The starting design is an 87-residue minibinder that lays its second and fourth helices against a largely helical face of a DUF6973 domain-containing protein from Leeuwenhoekiella. All structures and outcomes here are computed predictions, not laboratory measurements.

Target sequence: MSIRARLKALSLPQLFKLARLFLKNPEYVFLTARASKKALQIATTHYGDTHHKSNPANAFRHALWTVLLGQAVYQKTGSLREAQNWAKQFTDLHEQLFVNRKADRTMDLHNNSFGIQALRLFAAKPQEEAVMFLQEAAKNAVQIRNAKDAEAYPNKLIYLSK

Starting design: VDYSGLADAVDFDDDDDDDDDVVMAGLFVRIILRIAELTKNEDIKRRIRDVLARLVSALKSGASPAYKERLFRELLAVVEEAEADHQ

Co-folded model of the target and the binder:
Amino acid sequence: MSIRARLKALSLPQLFKLARLFLKNPEYVFLTARASKKALQIATTHYGDTHHKSNPANAFRHALWTVLLGQAVYQKTGSLREAQNWAKQFTDLHEQLFVNRKADRTMDLHNNSFGIQALRLFAAKPQEEAVMFLQEAAKNAVQIRNAKDAEAYPNKLIYLSK
Amino acid sequence: VDYSGLADAVDFDDDDDDDDDVVMAGLFVRIILRIAELTKNEDIKRRIRDVLARLVSALKSGASPAYKERLFRELLAVVEEAEADHQ
């Protein structure tokens, strides 16, 4: 599942979407890479390799990812709106392009939204405060069996299996 | 211009990275190269590769922000030509 293999699976229209998003926002290319790498590193530090499966650790990683993306944009722009907009645009596109199962995509979009809303509290805060908050949110994450049930838990992280 | 070395110059799958910006540049370069690979119009394909090569050189040499921004805009324009031609 290398990046090269994932890009080979994309259609030309999908590649245009991804390229256009970065080409219209070249200043966000590098901060997006940093935030994404850091989210993976922090998730691995706290949960080992378990965060690659549908579980509370995966929910943590997705929410953290959006917070780190938003913090990086906020540091550059001073704008909560721009921070939330970029985090949503990029992670929505990522889920659309790289997550094939509808239930997994629904779960990821929900957990991404949780982190995007958390930027109201954490956009300007130290990264470690966001991490601590999200670890607690992950401890309280709700297991759901039907992706439709996610809407019953708007203020919780969710996961489909352990 | 031989573009085979361009992907190698920014490929960091197995390498020690000096900078996260270089890693993301590699991902970005792969997206654009994949677009060029799938683009059937040979003139547009060549132009994508040419602008990309100039952009990668500018990034590696630390060219001015204004020059880099111009190259990103040129690349966007030719990618949009590829999209229009595809349809």

On binder helix 2, Met24, Phe28, Ile31 and Ile35 cover a hydrophobic patch that includes target Leu15, Phe16, Ala19, Phe22 and Leu23. Helix 4 adds packing, mainly around target Phe16 and Leu23. At the edges, acidic binder residues form salt bridges with target Arg4, Arg20, Arg34 and Lys37.

## Round 1: positions 35 and 83

The Ile35Trp/Glu83Val variant is predicted to bind far less strongly than the starting design, which remains the current lead. Ile35 sits against target Leu12, Leu15 and Phe16, while Glu83 meets target Phe16 and Arg20. The variant cannot be placed reliably, so crowding by tryptophan and loss of the salt bridge are only possible causes.

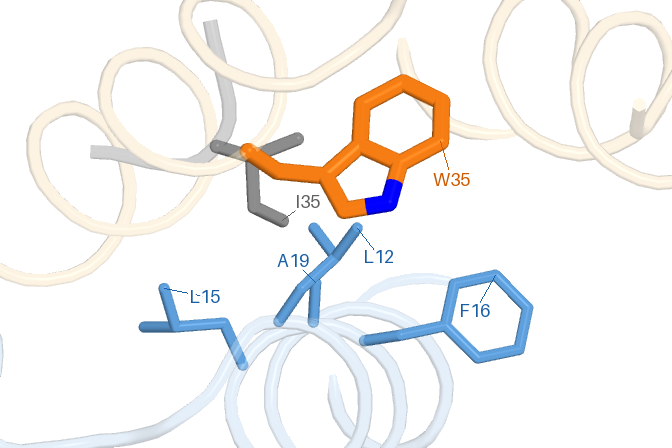
Ile35Trp beside target Leu12, Leu15, Phe16 and Ala19, with the old side chain gray, the new one orange and target residues blue. The close-ups each come from a single predicted structure, whose polar contacts are dashed; the discussion ignores those that don't recur across predictions.

## Round 2: positions 28 and 83

On this prediction, Phe28Gln/Glu83Leu would make binding weaker. Phe28 rests on target Phe22 and Leu23, which polar glutamine only grazes. Leu83 still meets target Phe16 but cannot form the salt bridge to Arg20. Either loss could outweigh the contacts gained as the binder shifts, and neither mutation is kept.

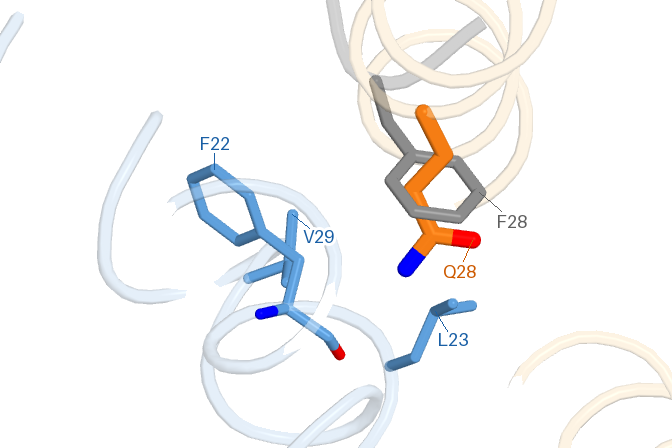
Phe28Gln beside target Phe22, Leu23 and Val29.

## Round 3: positions 13 and 27

When Asp13Glu/Leu27Val is introduced, predicted binding holds about steady, and the current lead stays. Position 13 loses its salt bridge to target Arg4. Val27 settles against target Ile3, which leucine only brushes, and in the shifted pose binder Leu76 reaches target Arg20. The gains and the loss may cancel.

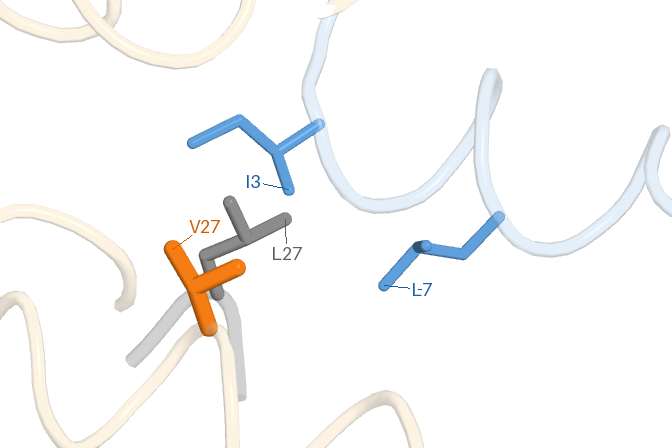
Leu27Val beside target Ile3 and Leu7.

## Round 4: positions 35, 79 and 83

Ile35Glu/Val79Met/Glu83Pro is expected to bind far less strongly than the current lead and is dropped. All three original residues touch target Phe16, and no dependable pose emerges without them. A charge in a hydrophobic patch and a proline in helix 4 are both plausible liabilities, though methionine may contribute too.

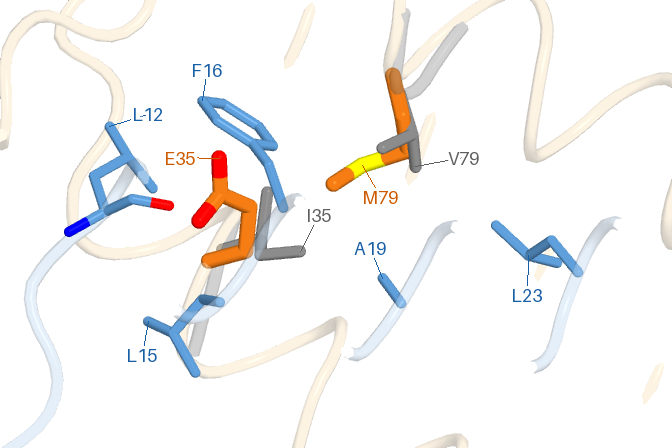
Ile35Glu/Val79Met laid onto the earlier design's pose, near target Leu12, Leu15, Phe16 and Leu23.

## Round 5: positions 30, 31 and 75

As modelled, Arg30Tyr/Ile31Trp/Leu75Trp would make binding much weaker, so it is set aside. Arg30 lies against target Leu7 and the like-charged Arg4, Ile31 against target Leu7, Leu18 and Ala19, and Leu75 against target Leu23. The variant's placement is uncertain, but three large rings may be more than the interface can hold.

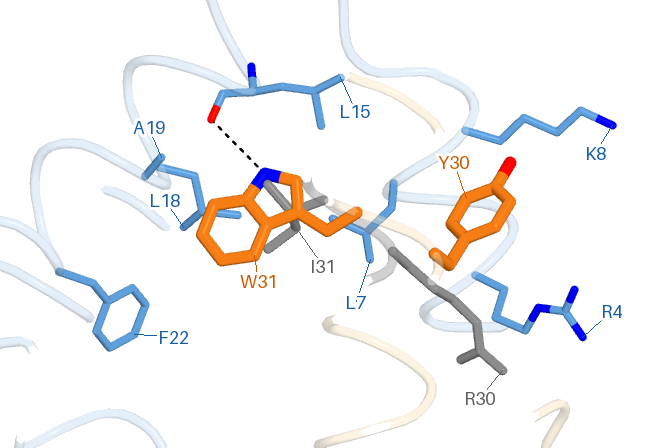
Arg30Tyr/Ile31Trp near target Arg4, Leu7, Leu18 and Ala19.

## Round 6: positions 34 and 80

With Arg34Gln/Glu80His, computed binding declines, and the current lead stands. Gln34 keeps arginine's contacts with target Lys8 and Leu15 and adds Leu7. However, target Lys24 loses both its faint contact with binder position 80 and its packing with binder Leu76. The contacts do not single out either mutation.

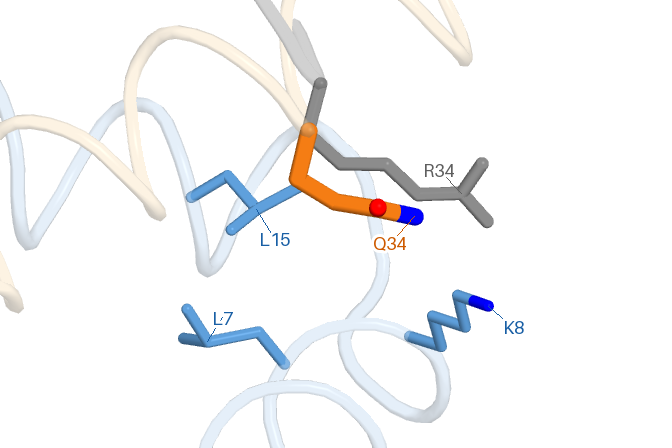
Arg34Gln beside target Leu7, Lys8 and Leu15.

## Round 7: positions 11 and 38

The prediction has Asp11Ala/Leu38Tyr binding less strongly than the current lead, so neither mutation is retained. Alanine removes a salt bridge from the binder's loop to target Arg4. Tyr38 keeps target Leu12 and adds Leu15, but may displace its neighbours: binder Ile35 leaves target Leu12, and binder His86 leaves target Phe16.

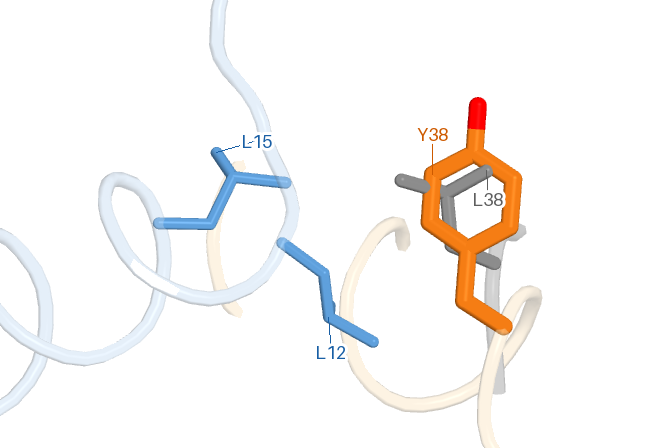
Leu38Tyr beside target Leu12 and Leu15.

## Round 8: positions 34 and 83

On this prediction, Arg34Tyr/Glu83Ile would weaken binding greatly, and the pair is discarded. A rigid ring replaces the flexible arginine lying along target Lys8 and Leu15, while isoleucine removes the charge that pairs with target Arg20. Without a trustworthy pose, the cause stays open.

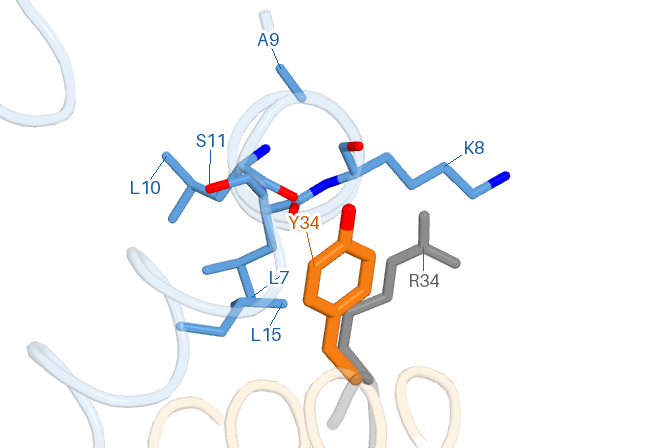
Arg34Tyr laid onto the earlier design's pose, near target Leu7, Lys8 and Leu15.

## Round 9: positions 24 and 75

When Met24Ala/Leu75Phe is introduced, predicted binding falls sharply, leaving the current lead in place. Met24 spans target Phe22, Val29 and Ala33, whereas alanine, in a shifted pose, meets Val29 and Phe30. Position 75 touches target Leu23 either way. Losing methionine's reach is a likely factor, although the added ring could also move the binder.

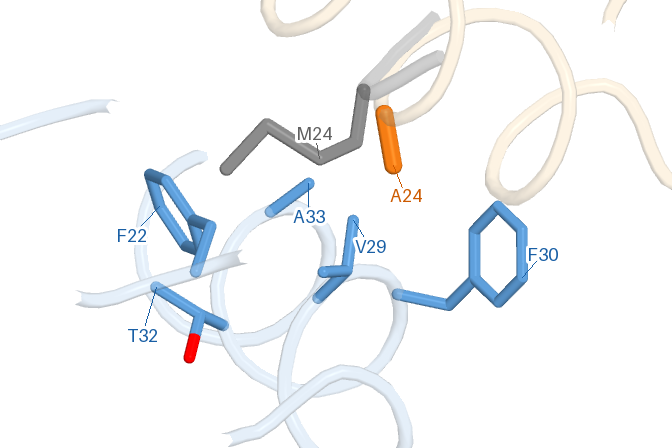
Met24Ala among target Phe22, Val29, Phe30 and Ala33.

## Round 10: positions 72 and 76

Phe72Leu/Leu76Lys is predicted to bind less strongly than the current lead and is not adopted. The binder shifts, with position 72 still on target Pro26. Position 76 holds target Leu23 but loses Lys24, perhaps because the two lysines repel each other.

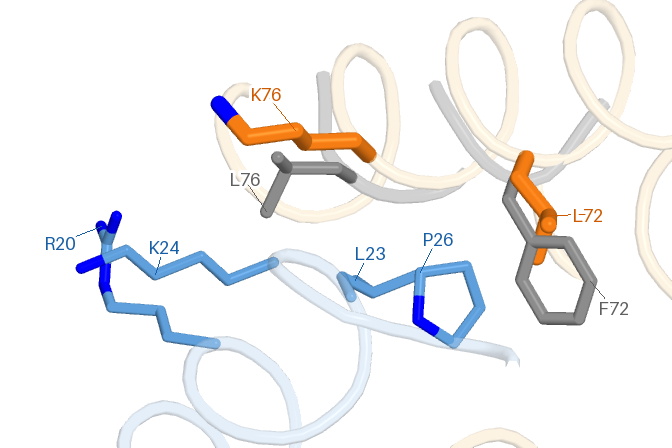
Phe72Leu/Leu76Lys near target Arg20, Leu23, Lys24 and Pro26.

## Round 11: positions 31 and 35

As computed, Ile31Thr/Ile35Val would make binding much stronger, and this variant becomes the current lead. Thr31 keeps target Leu18 and Ala19 but releases Leu7; Val35 keeps target Leu15 and Phe16 but releases Leu12. As the binder resettles, its Leu27 gains target Phe22 and its Ile32 gains target Ala19. Shorter side chains may let helix 2 seat more snugly, though neither mutation can be credited alone.

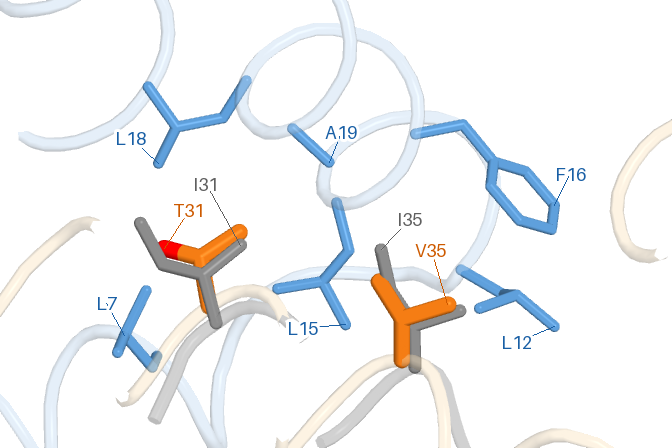
Ile31Thr/Ile35Val among target Leu7, Leu12, Leu15, Phe16, Leu18 and Ala19.

## Round 12: positions 11 and 31

When Asp11Glu/Thr31Val enters the new lead, modelled binding declines, so both mutations are dropped. Neither acid at position 11 holds a stable contact. Val31 adds target Leu7 to Leu18 and Ala19, but the pose moves and binder Phe28 loses target Val29. Valine is about threonine's size, which hints that the hydroxyl matters, although the loop mutation confounds the comparison.

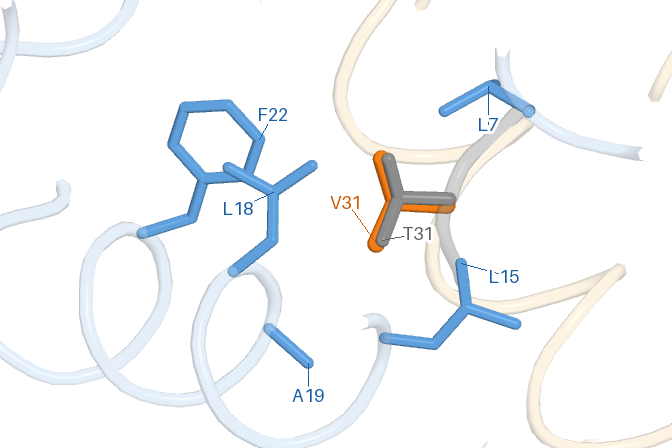
Thr31Val beside target Leu7, Leu18 and Ala19.

## Round 13: positions 27 and 28

The Leu27Thr/Phe28Met variant is expected to bind less strongly than the current lead and does not replace it. Position 27 trades target Leu7, Leu18 and Phe22 for Ile3. Position 28 keeps target Phe22 but gives up Leu23 and Val29. New contacts from binder Met24, Thr31 and Phe72 in the altered pose apparently do not repay this lost hydrophobic cover.

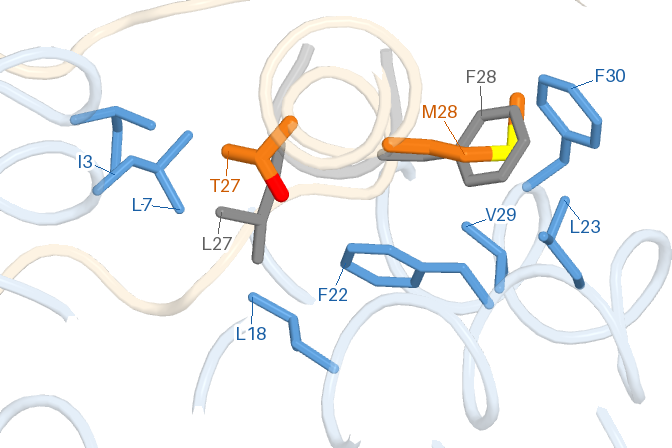
Leu27Thr/Phe28Met near target Ile3, Leu7, Leu18, Phe22, Leu23 and Val29.

## Round 14: positions 20, 27 and 28

On this prediction, Asp20Ala/Leu27Thr/Phe28Met would make binding stronger, and all three mutations are carried forward. Asp20 has no lasting contact in the round 11 design, whereas Ala20 nestles against target Ala33, Arg34 and Lys37. Thr27 now meets target Ile3 and Phe22, and Met28 meets target Phe22 and Phe30. The shift also brings binder Met24 onto target Phe22, and binder Asp21 onto target Phe30 and into a salt bridge with target Arg34.

Only Asp20Ala separates this variant from round 13, so it accounts for the reversal in this background. A small, helix-favoring residue plausibly lets this end of helix 2 approach the target.

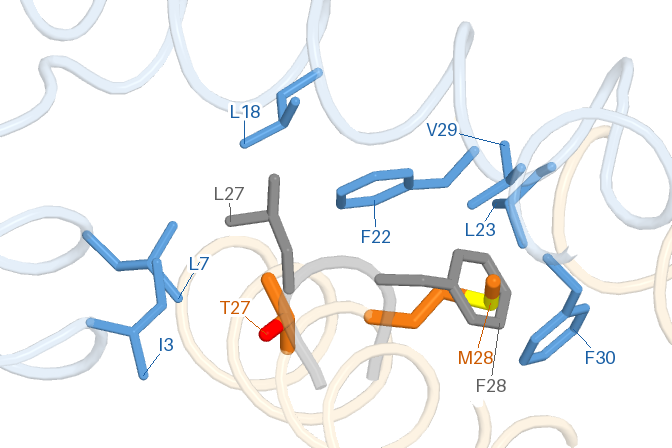
Leu27Thr/Phe28Met near target Ile3, Phe22 and Phe30.

## Round 15: positions 13, 28 and 72

With Asp13Asn/Met28Tyr/Phe72Tyr, predicted binding declines, and the current lead is unchanged. Asn13 loses the salt bridge to target Arg4, though binder Asp14 picks up target Ile3. Tyr28 keeps target Phe22 and exchanges Phe30 for Leu23, while Tyr72 keeps target Pro26 and loses Leu23. The missing charge or the added hydroxyls could be responsible.

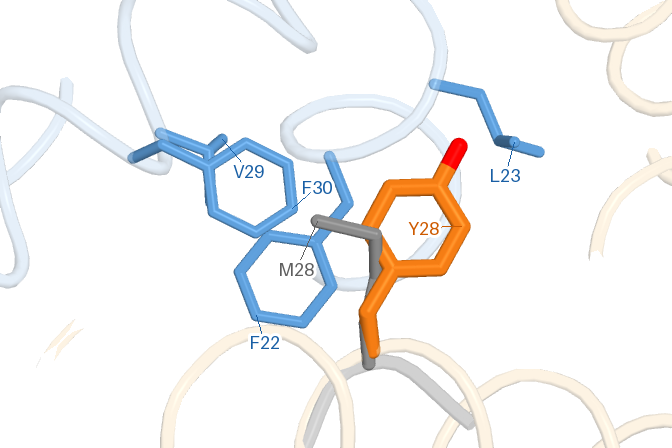
Met28Tyr beside target Phe22, Leu23, Val29 and Phe30.

## Round 16: positions 20 and 32

Ala20Phe/Ile32Lys is computed to bind far less strongly than the current lead and is discarded. Ala20 fits against target Ala33, Arg34 and Lys37, and Ile32 against target Ala19 and Leu23. No reliable pose emerges, possibly because the ring crowds the first site or the charge is buried in the second.

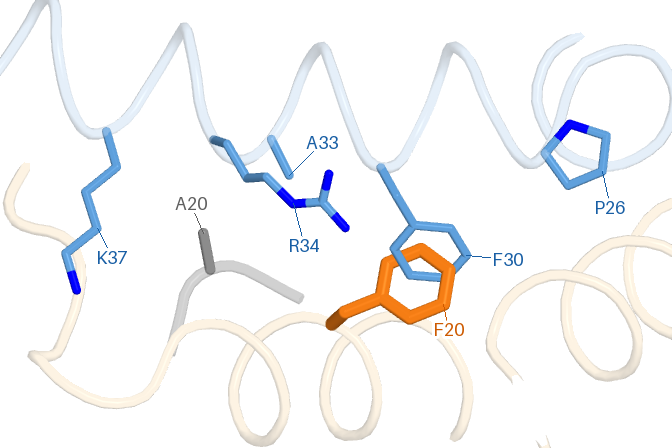
Ala20Phe laid onto the earlier design's pose, near target Phe30, Ala33, Arg34 and Lys37.

## What the target wants

The best design comes from round 14, carries Asp20Ala/Leu27Thr/Phe28Met/Ile31Thr/Ile35Val, and is predicted to bind far more strongly than the start, with a confidently modelled interface.

Final design: VDYSGLADAVDFDDDDDDDADVVMAGTMVRTILRVAELTKNEDIKRRIRDVLARLVSALKSGASPAYKERLFRELLAVVEEAEADHQ

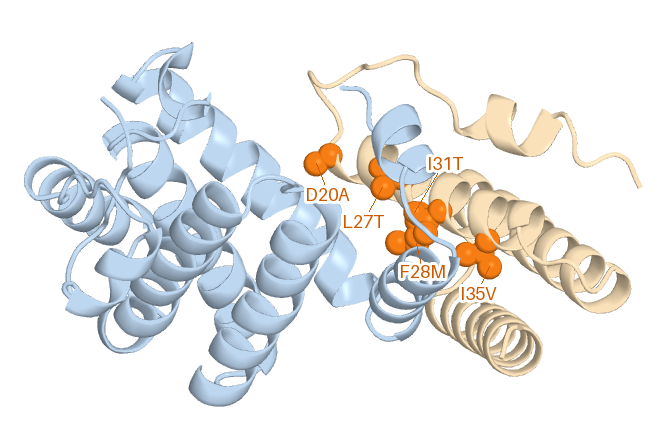
The final complex, with the target pale blue, the binder pale orange and side chains that differ from the start as orange spheres.

The predictions favor compact side chains along helix 2: alanine at 20 facing target Ala33, and threonine at 31 together with valine at 35 over target Leu15, Phe16, Leu18 and Ala19. Hydrophobic Met24, Met28 and Ile32 cover target Phe22, Leu23 and Phe30, although the Thr27/Met28 pair is favored only alongside Ala20. On helix 4, nonpolar Phe72, Leu75, Leu76 and Val79 surround target Leu23. Acids line the rim, with Asp11 and Asp13 facing target Arg4, Asp21 facing target Arg34, and Glu83 facing target Arg20.

The predictions disfavor variants with new aromatic bulk at binder positions 20, 31, 34, 35 or 75, charge at 32, 35 or 76, alanine at 24, or neutral replacements for the acids at 11, 13 or 83. These warnings all come from combined mutations, so each is provisional. Overall, the modelled target prefers a closely fitting, mostly hydrophobic face edged with acids over one built from larger side chains.